Sequence variants of a minibinder against prepilin peptidase dependent protein D

The target was prepilin peptidase dependent protein D from Enterobacteriaceae.

Target sequence: MSPNRTAVELCALEHGGTSTCDAGVNGIPSPVITRYVSGMSVEKGVITLTGQESLNGLNVIMTPAWDNANGITGWTRNCNIQSDSTLQQACEDVFRFDAN

Starting binder sequence: QNQKIQALFASRAAAKKTLRQVTRFAIEEDPKDPDVKKLKKVLRQLKRAIKRSGAHTPEMRRLQRKARRLMKRLVRRQIMSAQ

Predicted complex (target, then binder):
């Protein structure tokens, strides 16, 4: 389970929505940089990852599905890279059978 | 109805594209990672298989799948470790 996803779910439950669920506030971690990730951040509950090195040009967007009665009911994931169909497919295969 | 599926697996050109794109990925990875070492070995095998035949052989298809599986494992680990 992703710390950012868990933090967004708790933030959204506490605040009745995702509109204040941003990196560095409301229990959500500050942005992270790793060897292969030049940025990972949260804005209004939407988690974005920007790749570097072997993941250069990759963007991953993880969007919460908010329901007023049930809270966050799922997550969708989108992989986007224009110039590398093999990396695009690899990223999509990672998420192919995840719950949305 | 099956033409799109067959096109994905039917060409030696797709094997060459896999070799090129996965090699580009692999050279930016940590060379000490056991999965990266295994991936590079598979890419060398795929390169040799492509040189040996002008056709899209079962060996090429097997090596393409293995390369894609190893790349997917690495990509998953890199994405999940950042989350």

All structures and mutation effects were computed predictions, not measurements.

1. In the starting binder, the initial baseline, Glu29 was mutated to Trp and Ala82 to Asn. Loop residue Glu29 had touched target Tyr36 and hydrogen-bonded to Ser54, while Ala82 (helix 4) had rested on target Val37. In short, predicted binding was far worse. No reliable pose emerged, but either larger side chain may have crowded the interface.

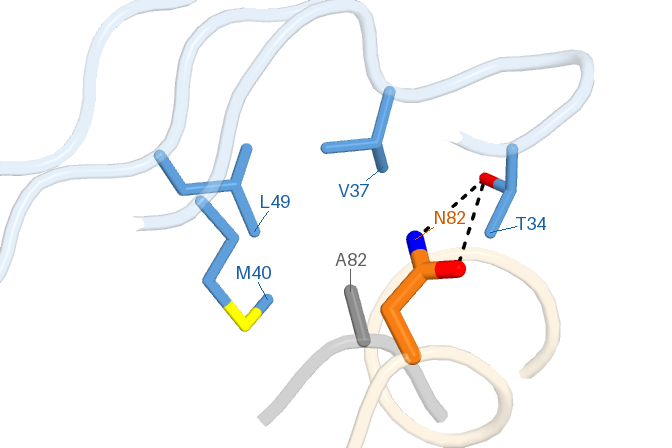
Ala82 to Asn near target Thr34, Val37, Met40 and Leu49, with the old side chain gray, the new one orange and target residues blue. Throughout, dashed lines are the polar contacts of just the one model drawn; a bond that most other predictions lack is treated as absent in the text.

2. Arg68 to Ala and Lys72 to Glu altered helix 4, where Arg68 had grazed target Thr86 and Gln89, and Lys72 had lain against target Asp93. Predicted affinity came out behind the baseline. The complex was not modelled with confidence, although repulsion between Glu72 and target Asp93 was a plausible contributor.

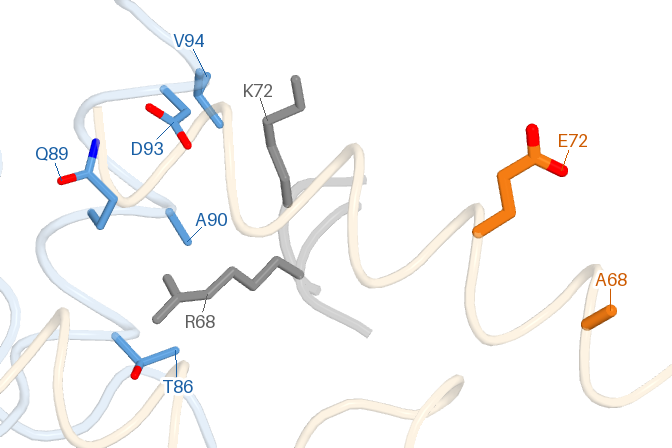
Arg68 to Ala and Lys72 to Glu, overlaid on the baseline pose near target Thr86, Gln89 and Asp93.

3. Asp30 to Leu was combined with Arg68 to Met and Val75 to Phe. Loop residue Asp30 had formed a salt bridge with target Arg35, Arg68 had made only glancing contact, and Val75 (helix 4) had touched target Leu55. The combination seemed to hurt modelled binding. With no dependable pose, the lost charge pair and the bulk of Phe75 both remained possible causes.

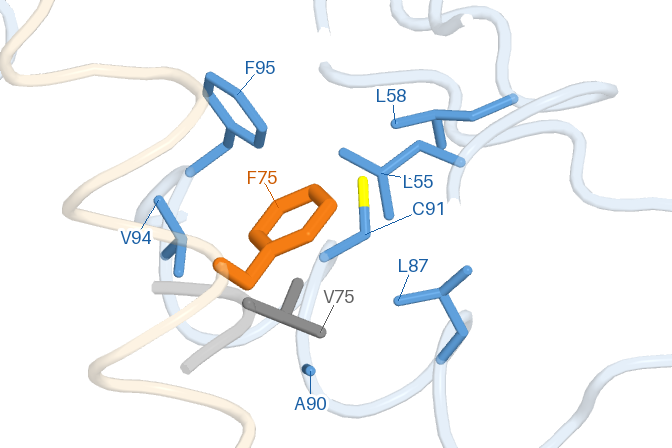
Val75 to Phe among target Leu55, Leu87, Ala90 and Val94.

4. Ile5 to Arg changed a helix 1 residue that had no consistent target contact. Recognition was predicted to continue essentially unaltered, and the baseline was kept. The pose differed, but Arg5 also found no steady partner, which probably explained the tolerance.

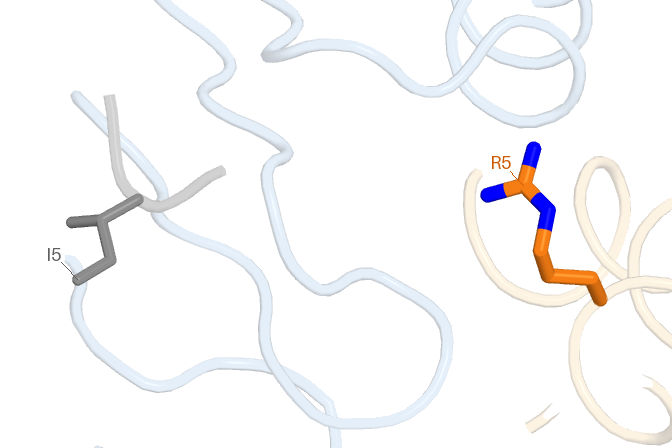
Ile5 to Arg, with the baseline overlaid on the new pose and no target residue close enough to draw.

5. This variant carried Glu29 to Ser, Met71 to Asp and Lys72 to Tyr. Glu29 had contacted target Tyr36 and Ser54; Met71 (helix 4), target Thr86, Leu87 and Ala90; and Lys72, target Asp93. In a word, the prediction was worse. The binder could not be placed reliably. Putting a charge on the largely nonpolar patch under Met71 may have been costly, but that mutation was not isolated.

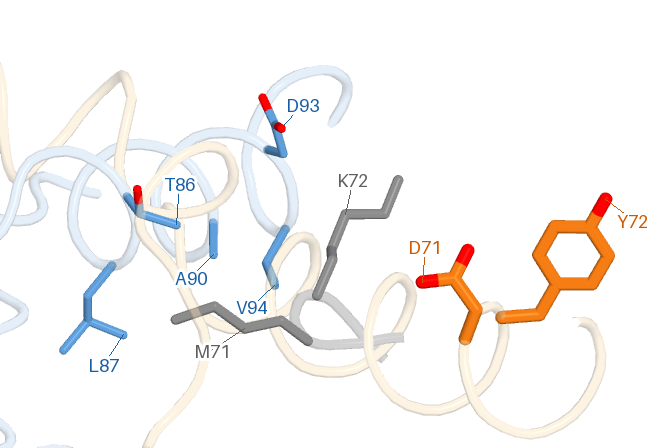
Met71 to Asp and Lys72 to Tyr, overlaid on the baseline pose near target Leu87, Ala90 and Asp93.

6. Arg68 to Tyr alone replaced the side chain that had brushed target Thr86 and Gln89. Computed affinity fell behind the baseline. No trustworthy pose was obtained, so contacts could not explain the loss in this background.

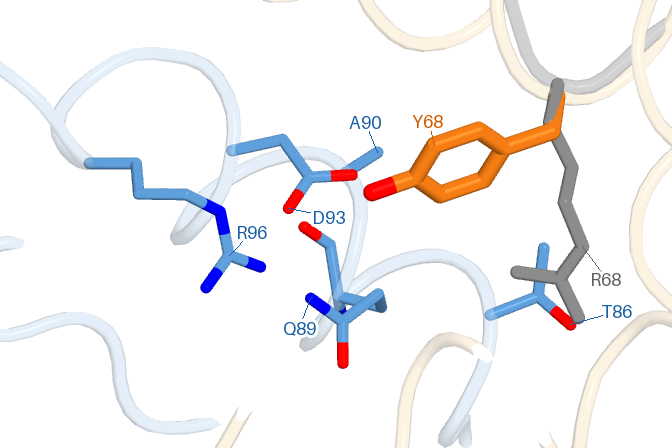
Arg68 to Tyr, overlaid on the baseline pose near target Thr86, Gln89, Ala90 and Asp93.

7. Val22 to Thr was paired with Ala82 to Tyr. Val22 (helix 2) had skimmed target Thr86, and Ala82 had sat against target Val37. The pair appeared to hurt predicted binding severely. Placement was uncertain, but an aromatic ring may not have fitted the space occupied by alanine.

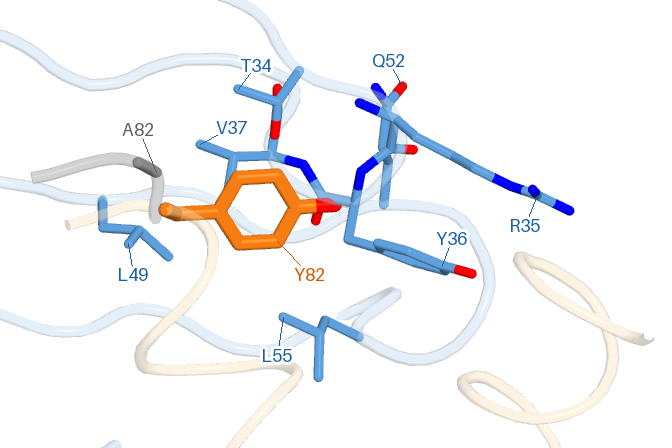
Ala82 to Tyr, overlaid on the baseline pose near target Thr34, Tyr36 and Val37.

8. Gln83 to Glu changed the binder's last residue, which had hydrogen-bonded to target Ser2 and touched Met40. Recognition was expected to stay about the same, and the mutation was not retained. Glu83 kept the hydrogen bond but left target Met40, suggesting that this packing mattered little.

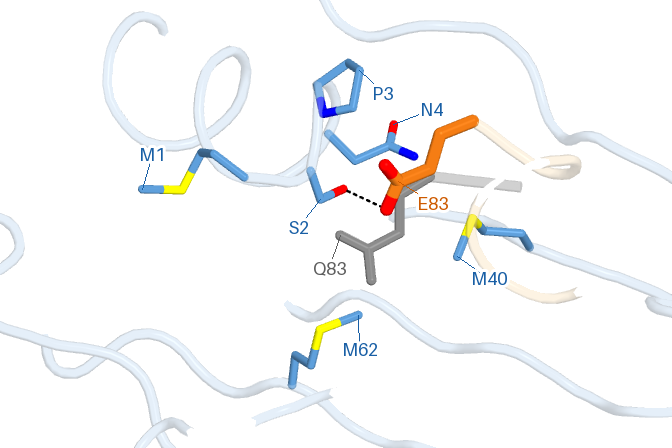
Gln83 to Glu near target Ser2 and Met40.

9. Gln78 to Phe replaced a helix 4 residue that had nestled against target Tyr36 and Leu55 and hydrogen-bonded to Ser54. The computed verdict was far worse. No credible pose remained. Phenylalanine could not supply the hydrogen bond, and its rigid ring may also have fitted poorly.

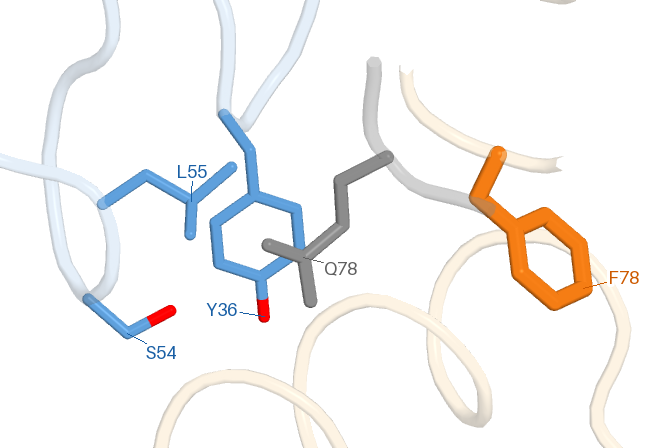
Gln78 to Phe near target Tyr36, Ser54 and Leu55.

10. Phe25 to Leu, Glu29 to Gln and Ala82 to Asp were made together. Phe25 (helix 2) and Glu29 had both met target Ser54, and Ala82 had met target Val37. Predicted affinity trailed the baseline. The new contacts were unresolved, though a carboxylate beside nonpolar target Val37 was one possible liability.

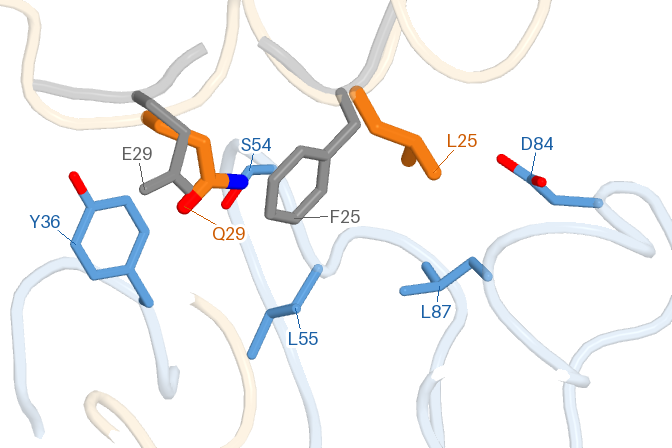
Phe25 to Leu and Glu29 to Gln, overlaid on the baseline pose near target Tyr36, Ser54 and Leu55.

11. Glu29 to Ser alone shortened the loop residue that had pressed on target Tyr36 and hydrogen-bonded to Ser54. The mutation seemed to help predicted binding greatly, and this variant became the baseline. Ser29 only grazed target Arg35, Tyr36 and Ser54, and binder Lys17 lost its hydrogen bond to target Ser85. Added contacts therefore did not explain the gain; a small, neutral residue may have relieved crowding or the cost of burying a charge.

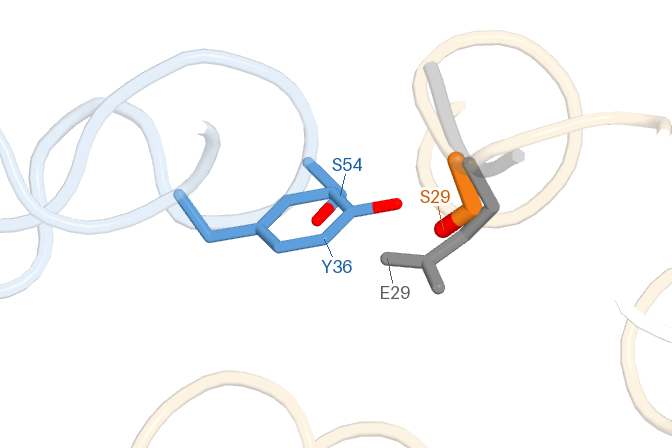
Glu29 to Ser near target Tyr36 and Ser54.

12. The Ser29 baseline received Glu28 to Ile, Arg76 to Ile and Ile79 to Val. Glu28 (helix 2) had touched target Glu53 and Ser54. In helix 4, Arg76 had hydrogen-bonded to the backbone of target Val94, and Ile79 had reached target Leu49 and Phe95. Recognition was predicted to deteriorate sharply. Ile28 and Ile76 preserved the packing, but the hydrogen bond disappeared and Val79 fell short of target Leu49. Either loss could have contributed.

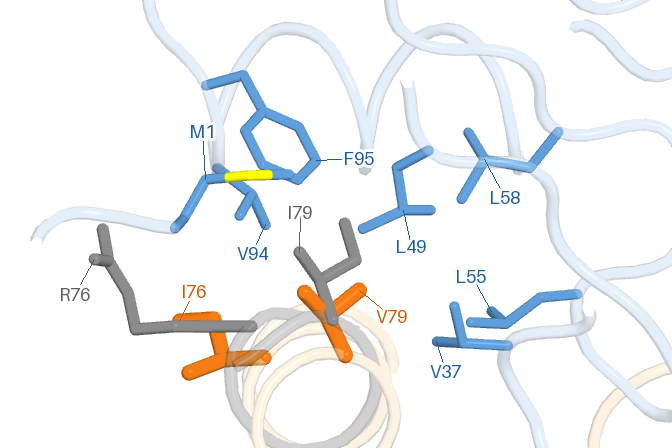
Arg76 to Ile and Ile79 to Val near target Leu49, Val94 and Phe95.

13. Ser29 to Asn accompanied Val75 to Trp and Arg76 to Phe. Ser29 had made only light contacts, Val75 had fitted against target Leu55, Ala90 and Val94, and Arg76 had bonded to the target Val94 backbone. Put briefly, the prediction was far worse. No convincing pose was found. Tryptophan may have overfilled the valine site, although the other mutations could have shared responsibility.

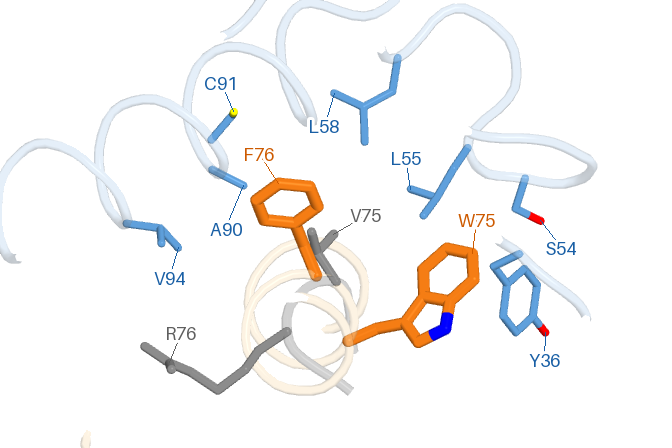
Val75 to Trp and Arg76 to Phe near target Leu55, Ala90 and Val94.

14. Lys72 to His changed the residue lying against target Asp93. Modelled affinity came out about even, and the baseline stood. His72 hydrogen-bonded to target Asp93 and touched Ala90, while binder Ala82 lost contact with target Met40, so gains and losses may have cancelled.

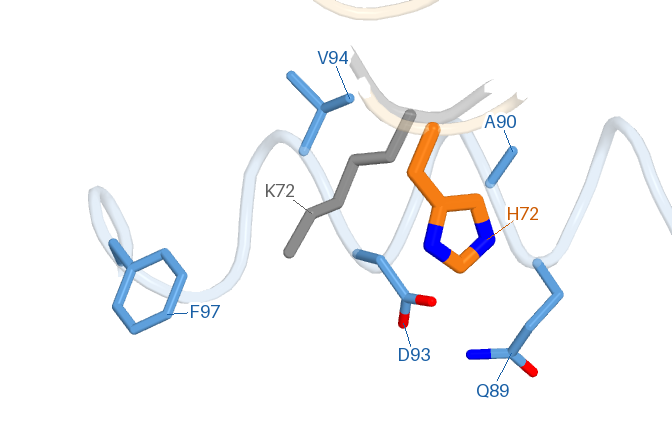
Lys72 to His near target Ala90 and Asp93.

15. Thr18 to Met was paired with Arg68 to Tyr. Thr18 (helix 2) had brushed target Thr86, and in this baseline Arg68 had hydrogen-bonded to target Gln89. The pair appeared to help predicted binding, and both were carried forward. Met18 remained marginal, whereas Tyr68 lay across target Thr86, Gln89 and Ala90, hydrogen-bonding to the latter two backbones and to Asp93. Binder Ile5 and Leu8 also gained contact with target Gln89, and Lys72 with target Ala90. These contacts pointed to Tyr68, but it had been unfavorable alone in variant 6, so any benefit probably depended on Ser29 or Met18.

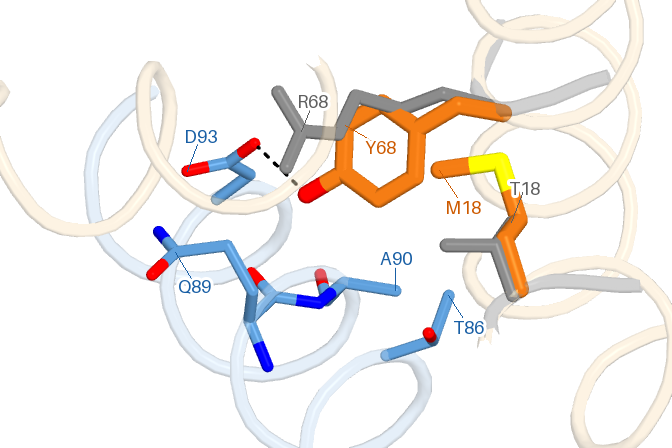
Thr18 to Met and Arg68 to Tyr near target Thr86, Gln89, Ala90 and Asp93.

16. Gln21 to Tyr and Val22 to His altered helix 2. Gln21 had touched target Asp84 and hydrogen-bonded to Ser85 and Thr86, while Val22 had leaned on target Thr86. Recognition was expected to deteriorate greatly. His22 kept its contact, but Tyr21 bonded instead to the target Ser83 backbone, and binder Tyr68 left target Thr86. Loss of the glutamine's hydrogen bonds was a likely factor.

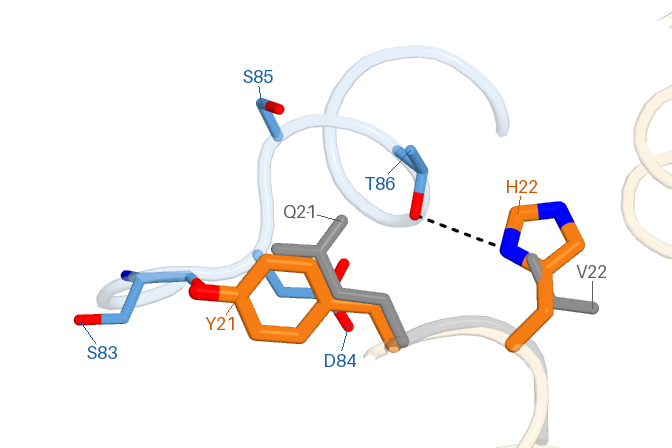
Gln21 to Tyr and Val22 to His near target Ser83, Asp84, Ser85 and Thr86.

17. Ile5 to His replaced a residue that now rested on target Gln89. The predicted effect was, in a word, neutral, and Ile5 stayed. His5 kept that contact, suggesting a permissive position, although binder Lys72 lost a salt bridge with target Asp93.

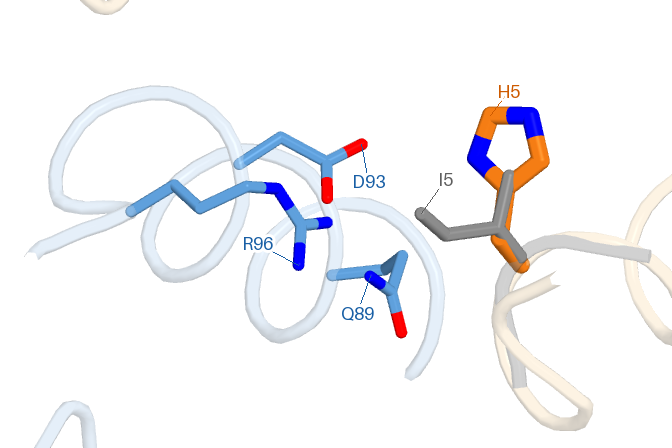
Ile5 to His near target Gln89, Asp93 and Arg96.

18. This variant combined Lys4 to Asn, Gln21 to Thr and Met80 to Phe. Lys4 (helix 1) had skimmed target Gln89 and Glu92, Gln21 had bonded to target Ser85 and Thr86, and Met80 (helix 4) had touched target Met1. Computed affinity came out behind the baseline. Asn4 stayed peripheral, and Phe80 met target Val94 and Phe95. The shorter Thr21 still bonded to target Thr86, but no longer to its backbone or to Ser85, which may have accounted for the decline.

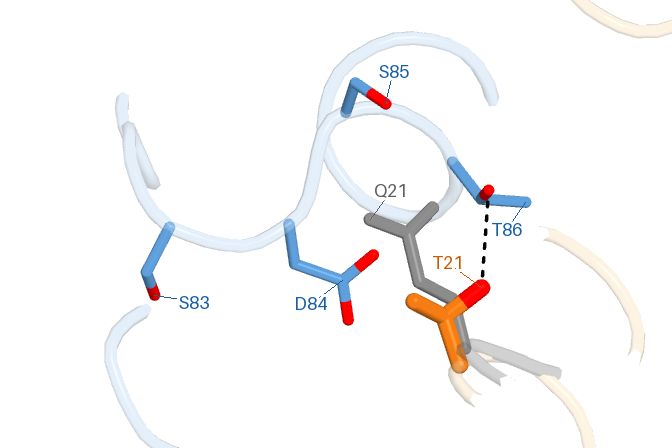
Gln21 to Thr near target Asp84, Ser85 and Thr86.

19. Gln1 to Ser, Lys72 to Tyr and Gln83 to Ile were introduced together. Terminal Gln1 had lacked a steady partner, Lys72 had touched target Ala90 and formed a salt bridge with Asp93, and Gln83 had contacted target Met1 and Pro3. The set seemed to help modelled binding and was retained. Ser1 grazed target Arg96, Tyr72 covered target Asp93, Val94 and Phe97, and the Ile83 backbone hydrogen-bonded to target Ser2 and Asn4. Binder Glu28 gained a backbone hydrogen bond with target Ser54, Val75 shifted from target Val94 to Leu87 and Ala90, and Ile79 left target Phe95. Aromatic packing and the backbone bonds may have outweighed the losses, but no mutation was isolated.

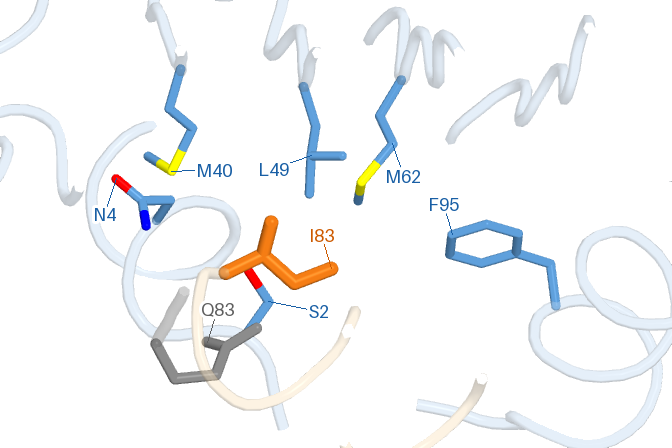
Gln83 to Ile near target Ser2, Asn4 and Met40, with the preceding baseline overlaid on the new pose.

Variant 19 was the best overall and was predicted to bind far better than the starting design, with a confidently modelled interface. It carried Gln1 to Ser, Thr18 to Met, Glu29 to Ser, Arg68 to Tyr, Lys72 to Tyr and Gln83 to Ile.

Final binder sequence: SNQKIQALFASRAAAKKMLRQVTRFAIESDPKDPDVKKLKKVLRQLKRAIKRSGAHTPEMRRLQRKAYRLMYRLVRRQIMSAI

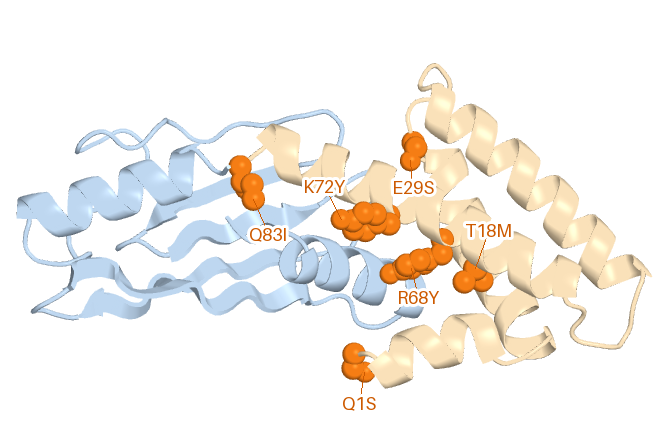
The final complex, with the target pale blue, the binder pale orange and side chains differing from the start as orange spheres.

Overall, the predictions favored a binder whose helix 4 covered the target helix around Thr86 to Phe97, using Met71, Val75 and Ile79 for nonpolar packing and Tyr68 and Tyr72 alongside. Both tyrosines appeared in improved variants only with Ser29 and other mutations. Polar anchors flanked this surface: Gln21 at target Ser85 and Thr86, Gln78 at target Ser54, and Asp30 at target Arg35. The clearest preferences, each shown by a single mutation, were for small, neutral serine over glutamate at binder position 29 and for glutamine over phenylalanine at 78. Binder positions 5 and 83 tolerated change. On the weaker evidence of combined mutations, the predictions favored keeping Gln21, Arg76, Ile79 and the small Ala82, and avoiding aromatic bulk at binder position 75 and acidic residues at 71 and 72.